Researcher: The target is a nuclear transport factor 2 family protein from Comamonadaceae, and the site spans several loops and parts of its helices and strands. The binder is a nanobody, and both chains are numbered sequentially, without antibody conventions.

Target sequence: MSAVVQRYVAALNASDLEGIVALYAADATVEDPVGSEPKRGLETIRAFYAKALQLPLRVELQGEVRAVANEAAFAFTVSFEHQGRRTTIAPIDHFRFDAEGKIVSMRALFGPQNMHEL

Starting nanobody: DVQLVESGGGLVQPGGSLRLSCAASGFTFSSYPMGWFRQAPGKEREFIGSIWWSGSGAYYAVSEKGRFTISRDNSKNTLYLQMNSLRPEDTAVYYCAASADVLLGVFPDYWGQGTLVTVSS

Predicted complex (target, then binder):
Amino acid sequence: MSAVVQRYVAALNASDLEGIVALYAADATVEDPVGSEPKRGLETIRAFYAKALQLPLRVELQGEVRAVANEAAFAFTVSFEHQGRRTTIAPIDHFRFDAEGKIVSMRALFGPQNMHEL
Amino acid sequence: DVQLVESGGGLVQPGGSLRLSCAASGFTFSSYPMGWFRQAPGKEREFIGSIWWSGSGAYYAVSEKGRFTISRDNSKNTLYLQMNSLRPEDTAVYYCAASADVLLGVFPDYWGQGTLVTVSS
Repeated sequence: MSAVVQRYVAALNASDLEGIVALYAADATVEDPVGSEPKRGLETIRAFYAKALQLPLRVELQGEVRAVANEAAFAFTVSFEHQGRRTTIAPIDHFRFDAEGKIVSMRALFGPQNMHEL
Repeated sequence: DVQLVESGGGLVQPGGSLRLSCAASGFTFSSYPMGWFRQAPGKEREFIGSIWWSGSGAYYAVSEKGRFTISRDNSKNTLYLQMNSLRPEDTAVYYCAASADVLLGVFPDYWGQGTLVTVSS
């Protein structure tokens, strides 16, 4: 489980779209952030990450990954620049895994108070 | 079919106020972050701010200076921009935007047609 989190972070930093998609189960959901309309299935998930990866992202884990049973949670930051503005988001992500170790559910917990523009 | 339709633009004197509305349809409004942009003549489109689905806080990025307030009414599928103490440099086309993700300020999924605000004596 922690290894999947490390691969996820590495793939984001490398703009490795297919590396990210490969971590997900075929019927997985992504809710980013929690409360938004879920992205369901690999095609929708791929489109979501392809959009995000149009910007070079800097992703850094914050502290240790919490992993127990078939779930993992981790704090991290994502930074990017657009039109001379730098934005940093500080979410906590939650992964639920299937028996094959694929992500079946990703939920990103953050609100406007976790977004900063410099 | 997603549609965002701005209204409430027009001519206003410096120091005046204006309230813009954005009527939304074709998606579950209460599940989408919504935001406002503007584009002054000869300038790039500029993010003003966004508000999340619960209405639990607006985020303001550029030129907010305490004069603009974003709000939403999920029962009416409508986004609002209250602009006070308007100045000639606020003259722009104002756009409503929506996204299914947090990249609203960079890559909105949907745009309105825009409404012109002119601040002039």

Modeller: Every structure and outcome here is computed, with no measured affinity behind it.

Researcher: Binder Ser31, in CDR1, rests against target Glu37. Tell me if S31D compromises binding.

Modeller: Yes, predicted binding is compromised, and the mutant has no reliably placed complex. A carboxylate beside Glu37 probably brings like charges too close. The starting design remains the current lead.

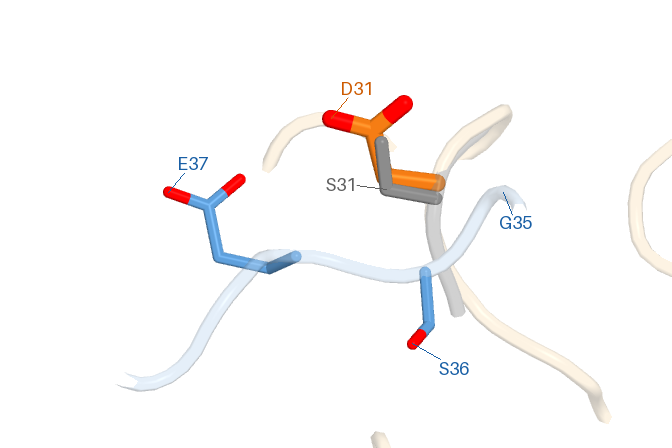
S31D, with the old side chain in gray, the new one in orange, and target Gly35, Ser36 and Glu37 in blue. Dashes in these pictures mark polar contacts in a single prediction; the description keeps to bonds found in a majority of the models.

Researcher: In CDR3, Asp101 touches target Phe48 and forms a salt bridge with target Lys51. Is D101L worth it?

Modeller: Probably not; binding is predicted to fall. The docking becomes uncertain, plausibly because leucine cannot pair with the lysine's charge.

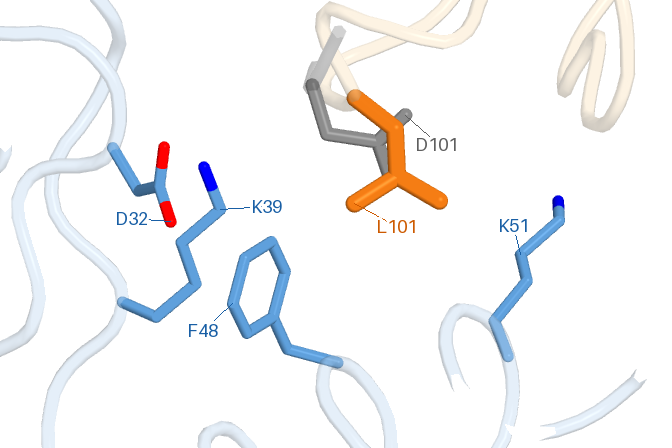
D101L beside target Lys39, Phe48 and Lys51.

Researcher: Trp53, in CDR2, lies against target Pro33, Gly35 and Ser36. Should I expect W53M to boost binding?

Modeller: Yes, a boost is predicted. Methionine keeps the Gly35 and Ser36 contacts, and binder Ser31 gains a backbone-to-backbone hydrogen bond with target Glu37. A slimmer, flexible side chain may let the loops settle closer together. This mutant becomes the current lead.

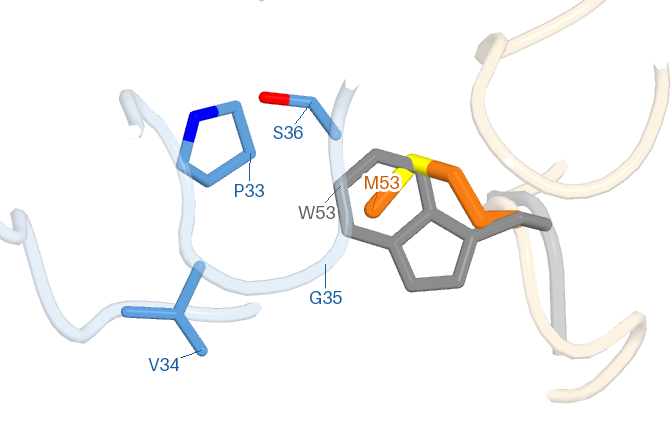
W53M along target Pro33, Val34, Gly35 and Ser36.

Researcher: Phe107, in CDR3, contacts target Lys51, Gln54 and Leu55, with a backbone hydrogen bond to Lys51. Does F107L improve binding?

Modeller: No, it's roughly neutral in the prediction. Leucine loses only the Leu55 contact, so a smaller hydrophobic group seems adequate. The current lead keeps phenylalanine.

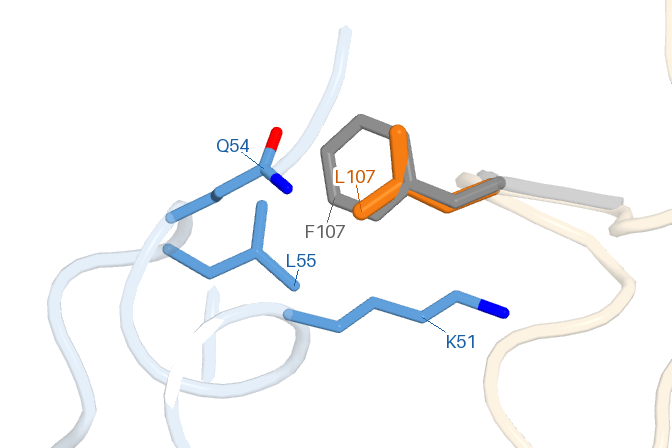
F107L with target Lys51, Gln54 and Leu55.

Researcher: Gly105, in the same loop, just grazes target Arg85. Tell me if G105D compromises binding.

Modeller: No, modelled binding is intact, though no better. Aspartate only brushes target His82 and Arg85, apparently too loosely for its charge to help. Glycine stays.

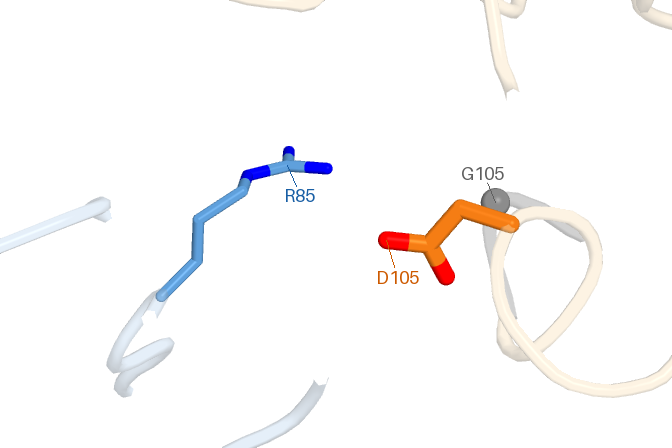
G105D near target Arg85.

Researcher: I'm thinking about P33V at the binder's own Pro33, a CDR1 residue with no lasting target contact. Worth it?

Modeller: Probably, yes. A gain in binding is predicted, and the edit joins the current lead. Valine makes no lasting contact either, while binder Trp52 loses target Met115 and binder Tyr59 loses its hydrogen bond to target Glu117. The contacts don't explain the gain, though replacing proline might relax the loop.

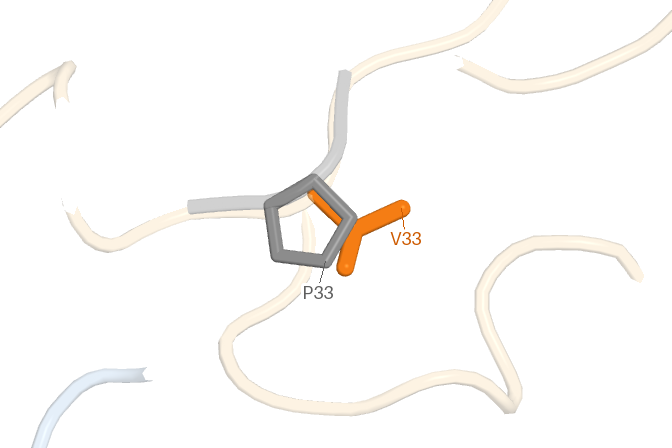
P33V in the binder, with no target residue close enough to draw.

Researcher: Val102, in CDR3, sits against target Pro33 and Phe110. Should I expect V102L to boost binding?

Modeller: No, expect a decline. Leucine retains only Phe110. Next door, binder Asp101 loses its packing against target Lys51, and binder Leu103 loses target Phe80. The longer side chain probably displaces this stretch of loop, so valine stays.

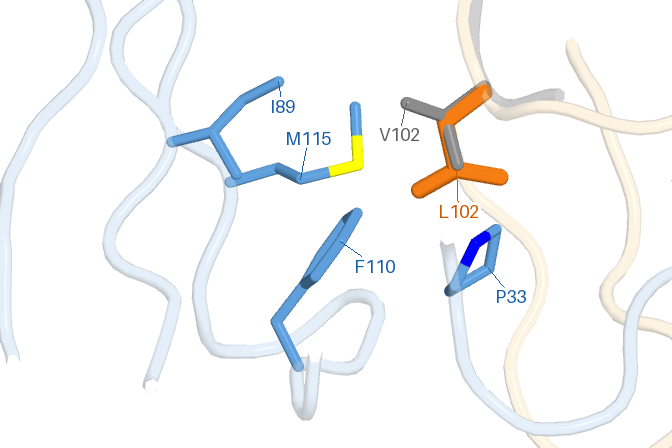
V102L among target Pro33, Ile89, Phe110 and Met115.

Researcher: Ala100, also in CDR3, makes a backbone hydrogen bond to target Lys39. Does A100K improve binding?

Modeller: No, it's predicted to be about neutral, and it isn't kept. Lysine merely skims target Ser36 and Lys39. Binder Trp52 trades target Pro33 for Met115, while target Glu37 loses a hydrogen bond from binder Ser31 and contact with binder Tyr32. Why those losses cost so little is unclear.

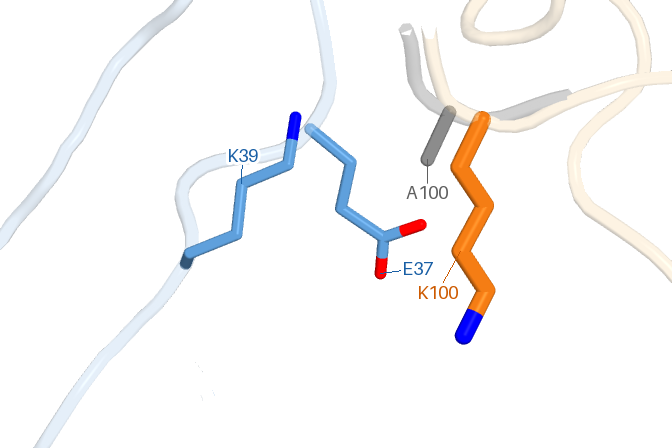
A100K near target Glu37 and Lys39.

Researcher: Trp52, in CDR2, covers target Pro33, Phe110, Gly111 and Pro112. Tell me if W52T compromises binding.

Modeller: Yes, severely, according to the prediction, and no dependable binding arrangement emerges. Threonine is probably far too small to cover this largely nonpolar patch. Tryptophan stays.

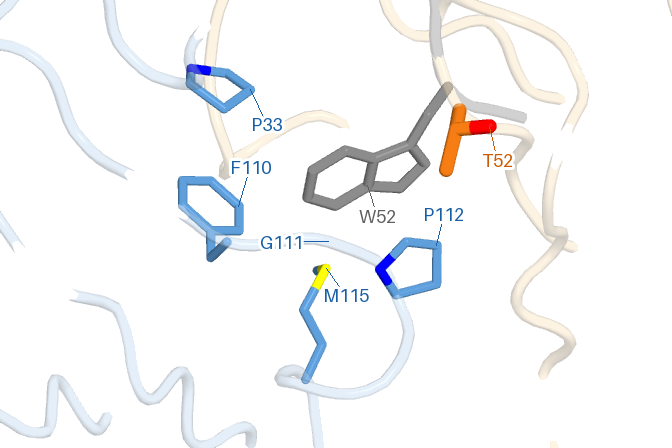
W52T facing target Pro33, Phe110, Gly111, Pro112 and Met115.

Researcher: Ser54, further along CDR2, has no stable contact with the target. Is S54D worth it?

Modeller: Probably, yes; binding is predicted to rise. Aspartate has no stable contact either. Elsewhere, binder Trp52 and Val102 pick up target Met115, and binder Tyr59 gains a hydrogen bond to target Arg85. Binder Val62 lets go of target Glu117, and binder Asp101 loses packing against target Lys51 but keeps the salt bridge. The benefit seems indirect. The current lead now carries W53M, P33V and S54D.

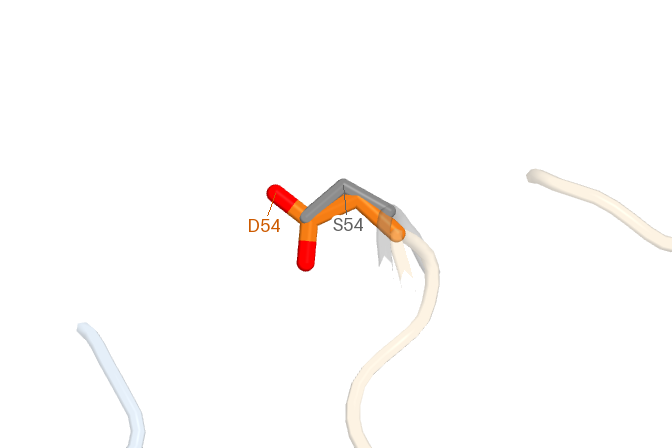
S54D, with no target residue near enough to show.

Researcher: In this background, binder Ala100 still has its backbone bond to target Lys39. Should I expect A100K to boost binding here?

Modeller: No, expect a decline. That bond survives and binder Asp101 regains packing against target Lys51, but binder Met53, Tyr59 and Leu103 lose their contacts with target Gly35, Arg85 and Lys51, respectively. Whether a long side chain is tolerated here seems to depend on the rest of the binder. Alanine stays.

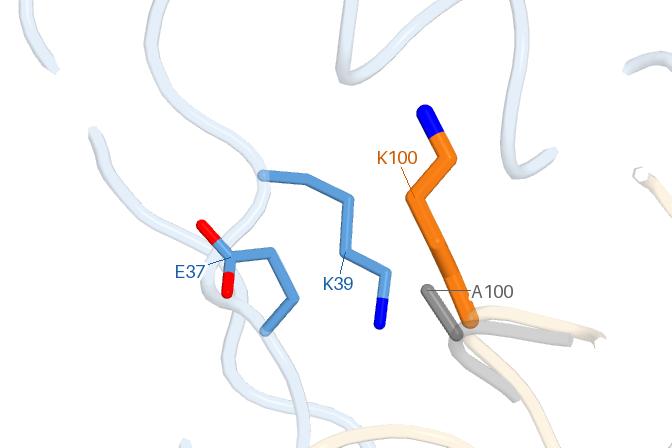
A100K in the S54D background, with target Glu37 and Lys39.

Researcher: At that same alanine, bonded to target Lys39, does A100Y improve binding?

Modeller: No, it makes computed binding worse, so it is dropped. Tyrosine keeps the bond and adds packing against target Lys39 and Phe48, yet the changes elsewhere match those just seen with lysine. The bulk probably buys local contact at the expense of the wider fit.

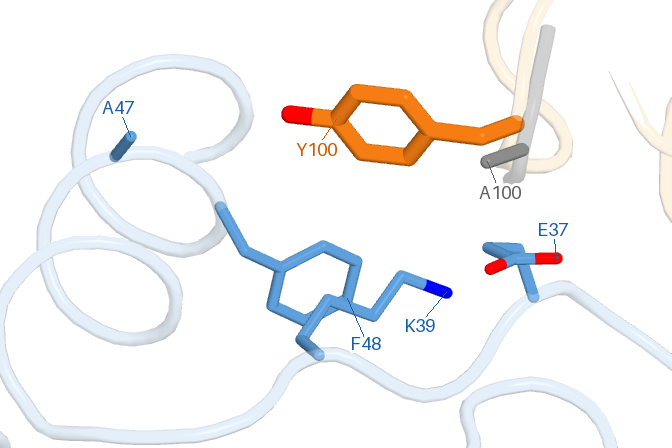
A100Y with target Glu37, Lys39, Ala47 and Phe48.

Researcher: Ser56, in CDR2, lightly brushes target Pro112. Tell me if S56D compromises binding.

Modeller: Yes, predicted binding suffers, and serine stays. Aspartate finds no steady partner, binder Tyr59 loses its bond to target Arg85, and binder Leu103 leaves target Lys51. A charge may be unwelcome at the edge of the nonpolar patch.

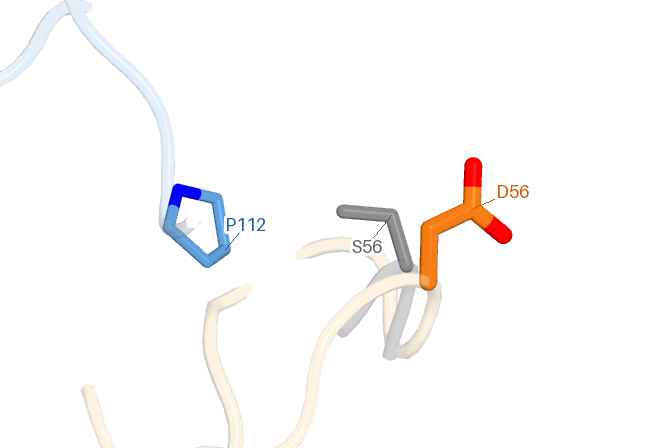
S56D near target Pro112.

Researcher: Binder Ser31 now touches target Ser36 and Glu37, with hydrogen bonding to the latter. I'm thinking about S31T. Worth it?

Modeller: Not for binding; no change is expected. Threonine preserves those interactions, probably because it too offers a small, uncharged hydroxyl group. Binder Tyr59 loses its bond to target Arg85, suggesting that bond alone isn't decisive. The current lead keeps serine.

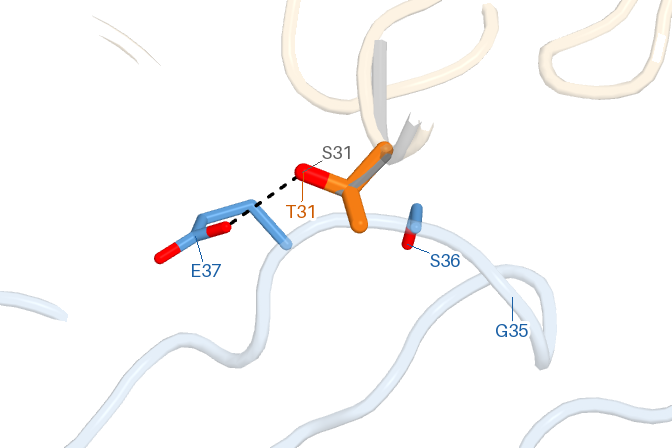
S31T beside target Gly35, Ser36 and Glu37.

Researcher: Binder Asp101 still holds its salt bridge with target Lys51. Should I expect D101V to boost binding?

Modeller: No, expect a steep decline. Valine touches target Phe48 but cannot form the bridge. Hydrogen bonds also disappear from binder Ser99, Ser31 and Tyr59 to target Lys51, Glu37 and Arg85, respectively. As with leucine, a nonpolar group seems a poor substitute for the charge, so aspartate stays.

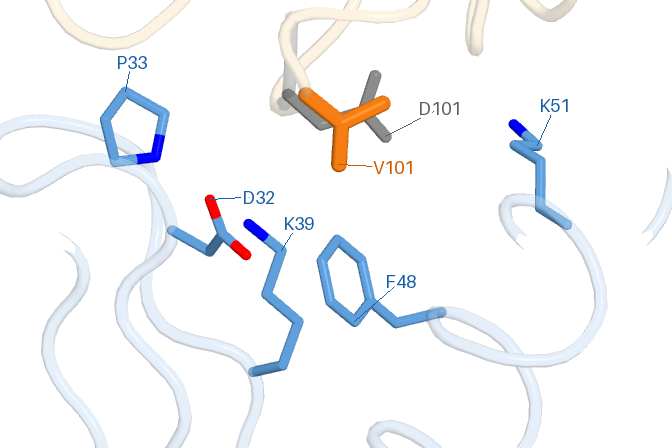
D101V among target Asp32, Pro33, Lys39, Phe48 and Lys51.

Researcher: Tyr32, in CDR1, leans on target Glu37. Does Y32V improve binding?

Modeller: No, it makes modelled binding worse. Valine has no sustained target contact, and binder Ser31 and Tyr59 lose hydrogen bonds to target Glu37 and Arg85, respectively. The ring probably supplies reach that valine lacks, and tyrosine is retained.

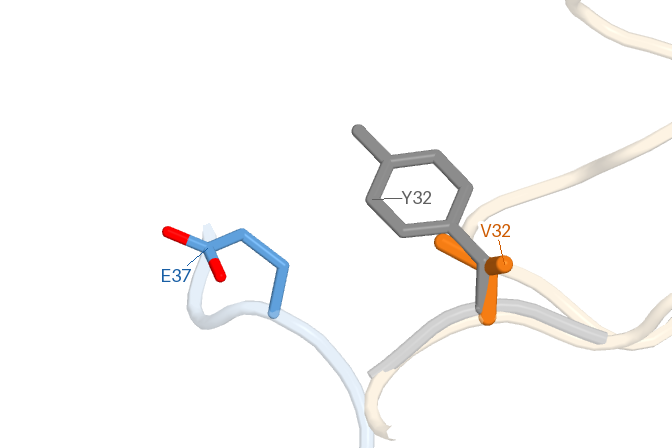
Y32V near target Glu37.

Researcher: Binder Trp52 now spans target Pro33, Phe110, Gly111, Pro112 and Met115. Tell me if W52N compromises binding.

Modeller: Yes, a large loss is predicted. Asparagine holds only Pro112. Binder Ser31 leaves target Ser36, binder Tyr59 shifts from target Arg85 and Glu117 to Met115, and binder Val62 returns to Glu117. As with threonine, a small polar residue apparently cannot replace the broad ring. Tryptophan stays.

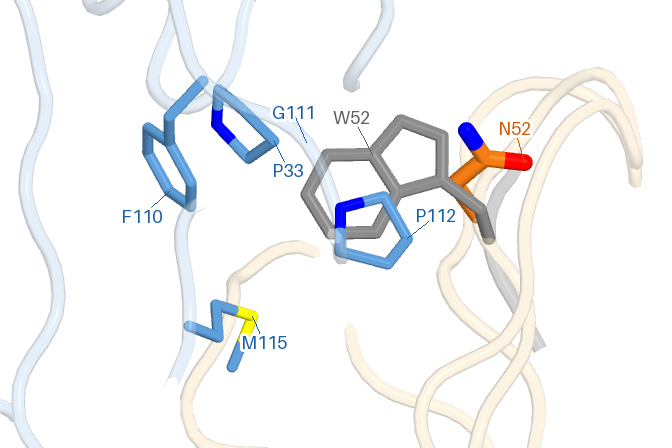
W52N facing target Pro33, Phe110, Gly111, Pro112 and Met115.

Researcher: Which design ranks highest?

Modeller: The one carrying P33V, W53M and S54D. Its predicted binding is far better than the starting design's, with moderate confidence in the interface.

Its sequence is: DVQLVESGGGLVQPGGSLRLSCAASGFTFSSYVMGWFRQAPGKEREFIGSIWMDGSGAYYAVSEKGRFTISRDNSKNTLYLQMNSLRPEDTAVYYCAASADVLLGVFPDYWGQGTLVTVSS

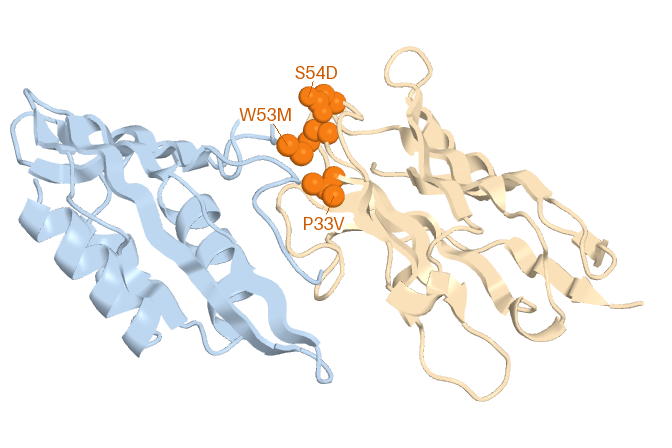
The whole final complex, with the target pale blue, the binder pale orange and the side chains that differ from the start as orange spheres.

Researcher: What does this target want from a binder?

Modeller: The predictions chiefly favor a broad aromatic side chain at binder position 52, over the target's Pro33 and Phe110 patch, and a negative charge at 101, facing target Lys51. Around those, they favor compact Ala100 and Val102, serine or threonine at 31, and tyrosine at 32 beside target Glu37. Flexible methionine outranks tryptophan at 53, while phenylalanine and leucine serve about equally at 107. Binder Val33 and Asp54 appear to help indirectly.

They argue against small polar residues at binder position 52, aliphatic replacements at 101, added bulk at 100 or 102, valine at 32, and aspartate at 31 or 56.